The target was a dioxygenase from Leptospiraceae.

Target sequence: MIIVEGIDYIVIPTGDLDSTVKFYSELFDFETIEERSGEFAIMGLDNVNIKLLQLSGTKGALNDTKSPVISFVLDVDDFTEAIGELESKSIQIVKGPESRDGGEFLHFLDPSGNIIEINYKES

Starting nanobody, numbered sequentially rather than by an antibody scheme: EVQLVESGGGLVQTGGSLRLSCTASGSVVLPLAAGWYRQVPGTQYELVAGIFSGGYTSYEDSVKGRFTISRDNAKNTLYLQMNSLKPEDTGMYYCAGFDKSRYGLSWGQGTQVTVSS

Computed backbone of the complex, before any changes:
């Protein structure tokens, strides 16, 4: 048995580091914890860390795996405000809102083509 | 079957410019996500530039400042303006776009760019 103390960070493949840092900062209010230009940025929000890893000369920009790389849970009762925020930034939804497990989810793309999910659950 | 058609490739001298075009049809929705990939002879595919909803763009480091991606939503057309071309830019350039029916990428057939010294 391997005992895990928690998640250090989730690695997200990134094509353009600067634009992707802006995306996560502006949409979710992630703050940069550590950055190495042209290589990676580690960003944090509350107890969640993501590592944006710039993949030079390889895959990682437009994601073709048909699944989200991450799901953020929202403390909300519906998506009204979230959809308004996405619309205000001209970010289009690629799937949902759809019901799932006593809540809803929806999908959109980050600037590297990764599918991002947000969800909420009722009670 | 072919939902993305590239054009605008050709032979150009070092320091020259080319403009690639890609017209999408069917279930490919360029305003959601689209981009240009290239395959340099003897190498794997690499992303050159991407453009996404919200106006976010992404560029490979080696082309930043030289290449500009843009799109015309009314014409369902994606563009890549390539300036200050180098022999290293020689390769087959492919348009890719988010296809709602596949929930993933669809690809064009490619257009050849050759930069001579």
């Amino acid at each position: 048995m391997i005992i895990v103390e928690g998640i250090d960070y989730i690695v997200i493949p990134t094509g353009d580091l600067d634009s992707t840092v802006k995306f996560y900062s502006e949409l979710f209010d992630f703050e940069t914890i550590e950055e190495r230009s042209g290589e990676f940025a580690i960003m944090g929000l509350d107890n969640v860390n993501i590592k944006l890893l710039q993949l030079s000369g390889t895959k990682g920009a437009l994601n073709d795996t048909k699944s989200p790389v991450i799901s953020f849970v929202l403390d909300v009762d519906d998506f009204t405000e979230a959809i308004g925020e996405l619309e205000s930034k001209s970010i289009q939804i690629v799937k949902g809102p759809e019901s799932r497990d006593g809540g809803e989810f929806l999908h959109f793309l980050d600037p590297s083509g990764n599918i991002i999910e947000i969800n909420y659950k009722e009670s | 079957e072919v939902q993305l058609v590239e054009s605008g490739g050709g032979l150009v001298q070092t320091g020259g410019s080319l403009r690639l075009s890609c017209t999408a049809s069917g279930s490919v929705v360029l305003p959601l996500a689209a981009g240009w990939y290239r395959q340099v002879p003897g190498t794997q595919y690499e992303l050159v530039a991407g453009i996404f909803s919200g106006g976010y763009t992404s560029y490979e480091d080696s082309v930043k400042g030289r290449f500009t991606i843009s799109r015309d939503n009314a014409k369902n057309t994606l563009y890549l303006q390539m300036n200050s071309l180098k022999p290293e830019d020689t390769g087959m350039y492919y348009c890719a776009g988010f296809d709602k029916s596949r929930y993933g990428l669809s690809w064009g057939q490619g257009t050849q760019v050759t930069v001579s010294s």

All structures and outcomes described here were predicted, not measured, and real binding may differ.

## Variant 1

The first variant combined Y59D in the binder's CDR2 with F98Q and Y103R in CDR3. Tyr59 had no consistent contact, and Phe98 rested on target Val94 and Leu109. Tyr103 lay against target Lys66, Val94, Lys95 and Ile115 and hydrogen-bonded to His107. The combination was predicted to be severely damaging and was discarded. No reliable binding mode emerged, possibly because polar replacements covered the hydrophobic strand residues less well than the rings had.

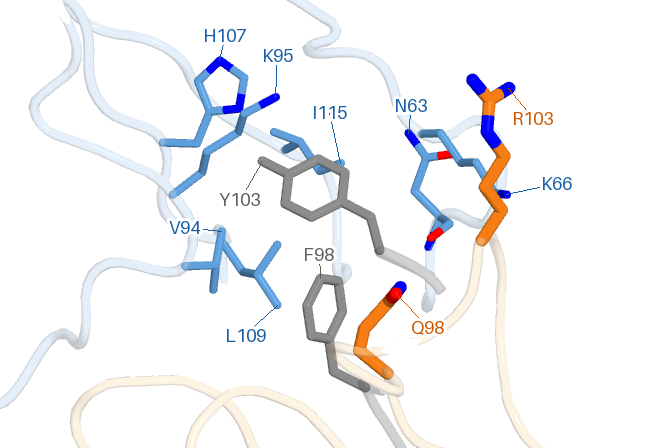
Y103R and F98Q overlaid on the earlier pose near target Val94, His107 and Leu109, with old side chains gray, new ones orange and target residues blue. These views use one predicted model apiece and draw its polar contacts as dashes; only those that persist from model to model count as bonds in the text.

## Variant 2

G54T, Y59R and Y103F were tried next. Gly54 shared a backbone hydrogen bond with target Ser90, Tyr59 lacked a steady partner, and Tyr103 bonded to target His107. These edits were predicted to be very damaging, so the starting sequence remained the working design. The binder could not be placed with confidence. Loss of the Tyr103 hydroxyl may have contributed, but its effect could not be separated from the CDR2 edits.

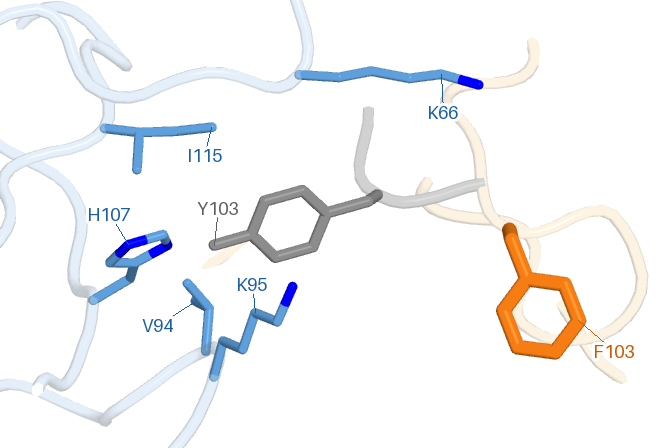
Y103F overlaid on the earlier pose beside target Lys95, His107 and Ile115.

## Variant 3

S53T altered a CDR2 serine that touched target Ile91 and bonded to the backbone of Gln92, while Y103I replaced the ring beside target His107. Predicted to be strongly damaging, the pair was dropped. The complex was too uncertain to interpret, although isoleucine could have supplied neither the flat face nor the hydroxyl of tyrosine.

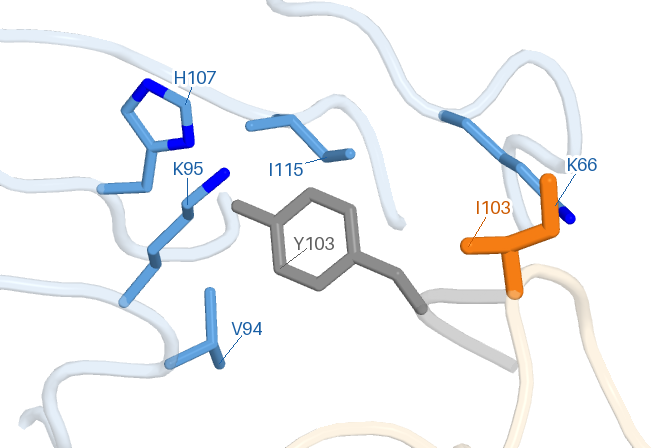
Y103I superimposed on the earlier pose among target Lys66, Val94 and His107.

## Variant 4

This variant carried F52I, F98H and K100R. Phe52 in CDR2 sat against target Leu62 and the loop from Pro111 to Gly113. In CDR3, Phe98 covered target Val94 and Leu109, and Lys100 grazed Val94. The set was predicted to be severely damaging and was not kept. No dependable pose resulted, perhaps because both phenylalanines had given way to side chains with less nonpolar surface.

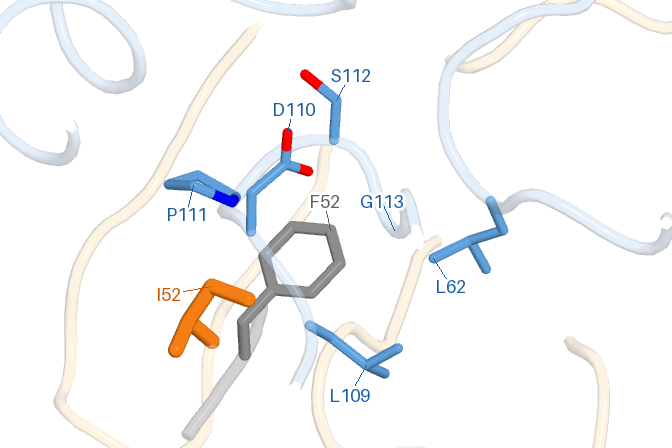
F52I overlaid on the earlier pose near target Leu62, Pro111 and Gly113.

## Variant 5

V29A and L32A shortened side chains in CDR1. Val29 had no persistent contact, whereas Leu32 leaned on target Gln92 and Val94. The pair was predicted to be advantageous and entered the working design. Ala29 now brushed target Gln92, while Ala32 contacted Gln92 and Leu109 and used its backbone to hydrogen-bond to Gln92. Less bulk plausibly let the loop's main chain approach the target.

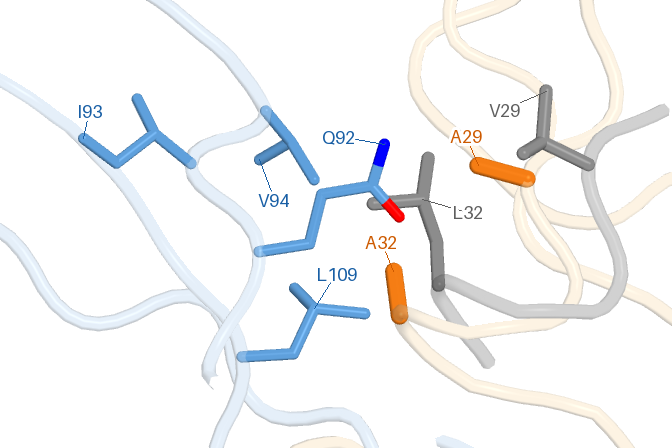
L32A and V29A beside target Gln92, Val94 and Leu109.

## Variant 6

T57H changed a CDR2 threonine in light contact with target Asp16 and Ser19, and Y103D changed the tyrosine bonded to target His107. Together they were predicted to be highly damaging, and neither was retained. The binder's position became uncertain. A short, charged aspartate was probably a poor substitute for a ring that reached target Ile115 and His107.

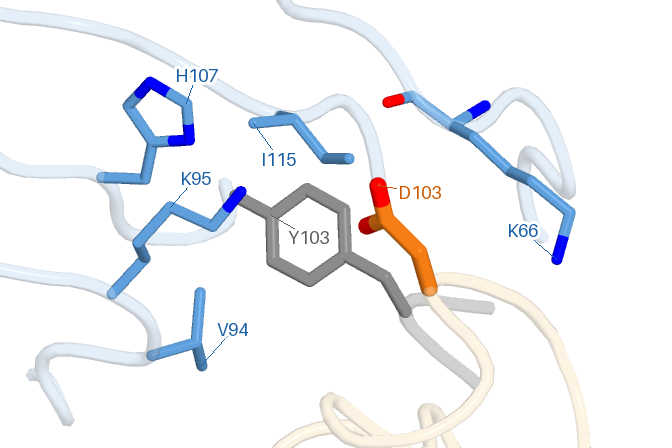
Y103D laid onto the earlier pose near target Lys66, His107 and Ile115.

## Variant 7

Y56W enlarged a CDR2 ring that met target Ser19 and Phe23, in a helix, and Pro111. It came with F98I, at the CDR3 residue over target Val94 and Leu109. This variant was predicted to be severely damaging and was set aside. It yielded no trustworthy complex. Since both replacements were hydrophobic, shape may have mattered at one or both sites.

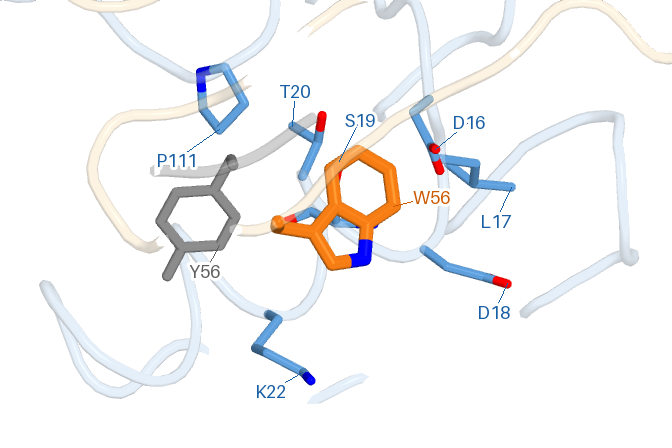
Y56W overlaid on the earlier pose beside target Ser19, Lys22 and Pro111.

## Variant 8

P31G in CDR1 was paired with S58L in CDR2. Pro31 had grazed target Gln92, and Ser58 had only skimmed target Gly15, Asp16 and Gly60. The edits were predicted to be strongly advantageous, and both were carried forward.

Gly31 stayed at the margin, but Leu58 settled against target Gly15, Asp16 and Thr58. The binder's framework Leu47 gained a backbone hydrogen bond to target Thr58, although binder Ser53 lost its bond to target Gln92. Leucine probably filled space that serine had left open, though a more flexible CDR1 could also have helped.

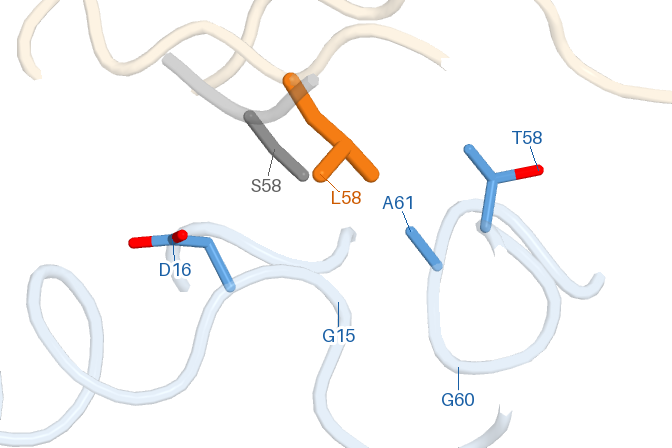
S58L among target Gly15, Asp16 and Thr58.

## Variant 9

Y59L and G104L introduced leucines where contact was slight: Tyr59 brushed target Thr58, and Gly104 in CDR3 brushed target Asp64 and Lys66. The working design was kept, as these edits were predicted to be very damaging. No convincing pose was found. Leucine may have crowded the loop between binder Tyr103 and Leu105, both of which engaged the target.

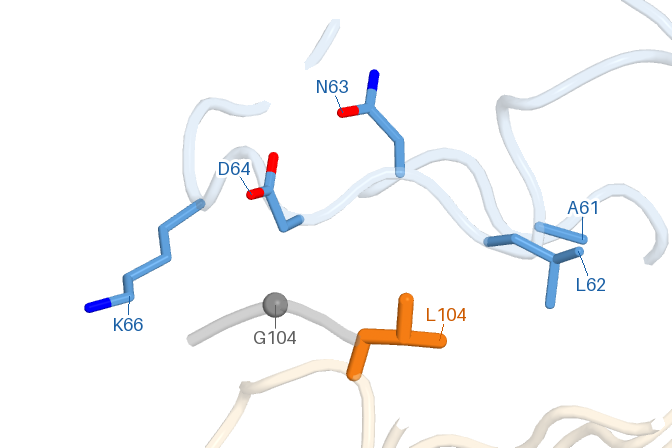
G104L near target Leu62, Asp64 and Lys66.

## Variant 10

Y103F and G104A changed adjacent CDR3 residues, the tyrosine bonded to target His107 and the glycine near target Asp64 and Lys66. They were predicted to be strongly damaging and were rejected.

Phe103 preserved the ring's packing but made no hydrogen bond to His107. Ala104 pressed against target Lys66, and binder Leu105 lost both its packing and its backbone hydrogen bond with target Asp64. The missing hydroxyl, a loop displaced by the added methyl group, or both could have accounted for the result.

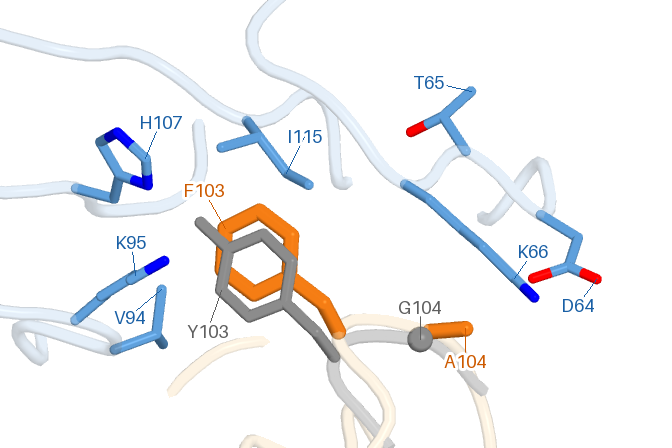
Y103F and G104A beside target Asp64, Lys66 and His107.

## Variant 11

A29S replaced the alanine that grazed target Gln92, and G54L the glycine whose backbone bonded to that of target Ser90. The pair was predicted to be damaging and was not adopted. Ser29 formed a hydrogen bond to target Gln92 and Leu54 reached target Lys89, but the Ser90 bond disappeared and binder Ser53 no longer rested on target Ile91. The new contacts apparently did not repay these losses.

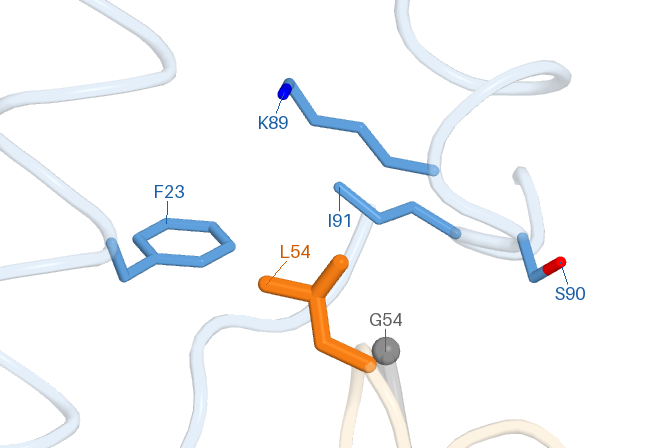
G54L near target Lys89, Ser90 and Ile91.

## Variant 12

V28I, G54Q and K100L placed an edit in each CDR. Val28 had no regular contact, Gly54 bonded to the target's Ser90 backbone, and Lys100 by now lay against target Val94. Predicted to be advantageous, this variant became the working design.

Gln54 gave up the Ser90 bond but contacted target Lys89 and Ile91 and hydrogen-bonded to the Lys89 backbone. Ile28 remained unengaged, while Leu100 stayed on target Val94, where binder Tyr103 regained contact. An amide able to bond at the end of a target helix may have helped, as may a more hydrophobic partner for Val94.

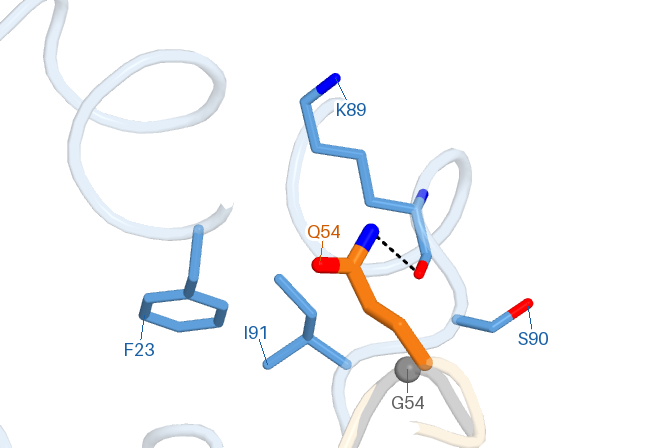
G54Q beside target Lys89, Ser90 and Ile91.

## Variant 13

The next edits were L58Y, L100G and R102Y. Leu58 lay against target Gly15, Asp16 and Thr58, Leu100 covered target Val94, and Arg102 sat near the like-charged target Lys66. The combination was predicted to be severely damaging and was abandoned. Without a reliable pose the cause was unclear, but any relief of repulsion may have been outweighed by bulk at position 58 or lost packing at 100.

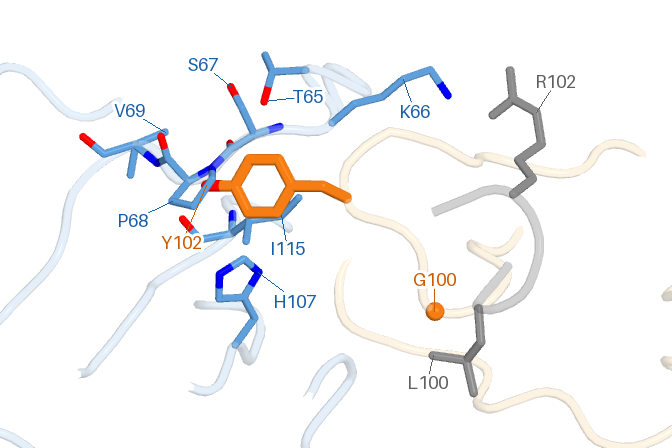
R102Y and L100G overlaid on the earlier pose near target Lys66, His107 and Ile115.

## Variant 14

A29K and A33Y enlarged CDR1 alanines. Ala29 lightly touched target Gln92, as Ala33 did target Leu62, Leu109 and Gly113. The pair was predicted to be highly damaging and was left out.

Lys29 lay along target Gln92, but Tyr33 made only marginal contact. Binder Ala32 traded target Leu109 for packing and a hydrogen bond with Gln92, and binder Gln54 reached target Phe23. Meanwhile, Phe52 lost target Ala61, and Ser53 lost a bond to the target's Leu109 backbone. These scattered changes suggested that added bulk had shifted the binder's seating.

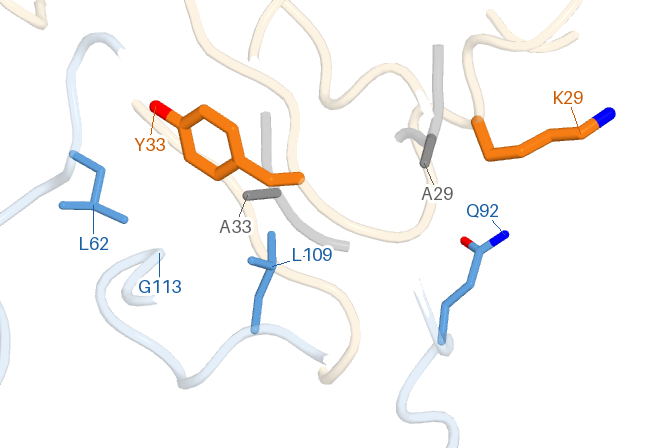
A33Y and A29K near target Leu62, Gln92 and Leu109.

## Variant 15

Q54L replaced the glutamine bonded to target Lys89, while L58S reverted the leucine resting on target Gly15, Asp16 and Thr58. These edits were predicted to be strongly damaging, leaving the working design unchanged. Leu54 still contacted target Lys89 and Ile91 but lacked the hydrogen bond, and Ser58 merely skimmed target Gly15 and Ala61. Both losses probably mattered, although their shares could not be separated.

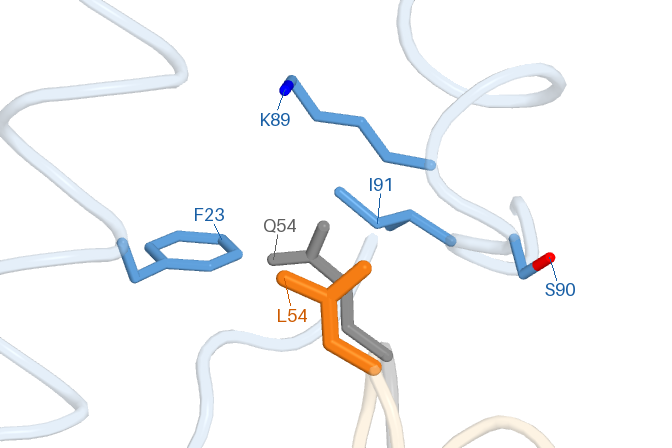
Q54L beside target Phe23, Lys89 and Ile91.

## Variant 16

F52T and Y56Q exchanged CDR2 rings for polar side chains. Phe52 spanned target Ala61, Leu62 and Pro111 to Gly113, and Tyr56 met target Ser19, Phe23 and Pro111. The exchange was predicted to be severely damaging and was not kept. No well-defined complex remained, plausibly because the aromatic packing around target Pro111 had been removed.

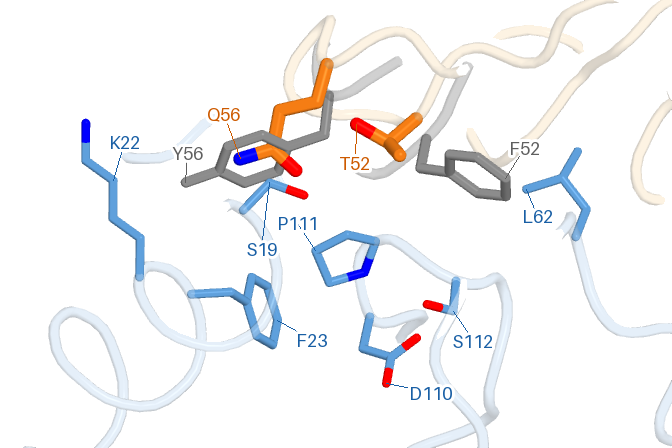
F52T and Y56Q overlaid on the earlier pose near target Phe23, Leu62 and Pro111.

## The final design

Variant 12 was the best design overall, carrying V28I, V29A, P31G, L32A, G54Q, S58L and K100L. Together these edits were predicted to be strongly advantageous relative to the start, and the interface was modelled with confidence.

Final sequence: EVQLVESGGGLVQTGGSLRLSCTASGSIALGAAAGWYRQVPGTQYELVAGIFSQGYTLYEDSVKGRFTISRDNAKNTLYLQMNSLKPEDTGMYYCAGFDLSRYGLSWGQGTQVTVSS

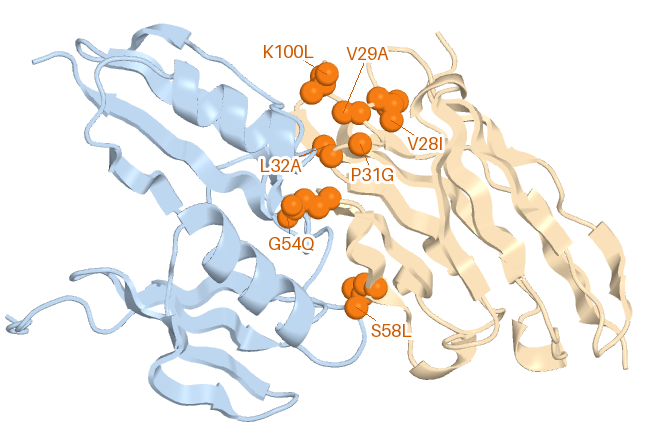
The final complex, with the target pale blue, the binder pale orange and side chains that differ from the start as orange spheres.

## What the predictions favored

Because edits always came in groups, preferences at single positions remained inferences. The predictions favored an aromatic core in the binder: Phe52 and Tyr56 around target Pro111, Phe98 over target Val94 and Leu109, and Tyr103 hydrogen-bonded to target His107. Binder Tyr37, Leu47 and Leu105 added packing around target Leu62.

Around this core, they favored a medium-sized aliphatic residue at binder position 58, as in leucine, and a hydrogen-bonding side chain at 54, as in glutamine. Leucine at 100 suited target Val94. Small residues were favored at binder positions 29 and 31 to 33, as was glycine at 104, beside the Leu105 backbone bond to target Asp64. The edits to avoid, on these predictions, were replacing the core rings, even with similar side chains, adding bulk at 33 or 104, and giving up a hydrogen bond at 54 or 103 for nonpolar contact alone.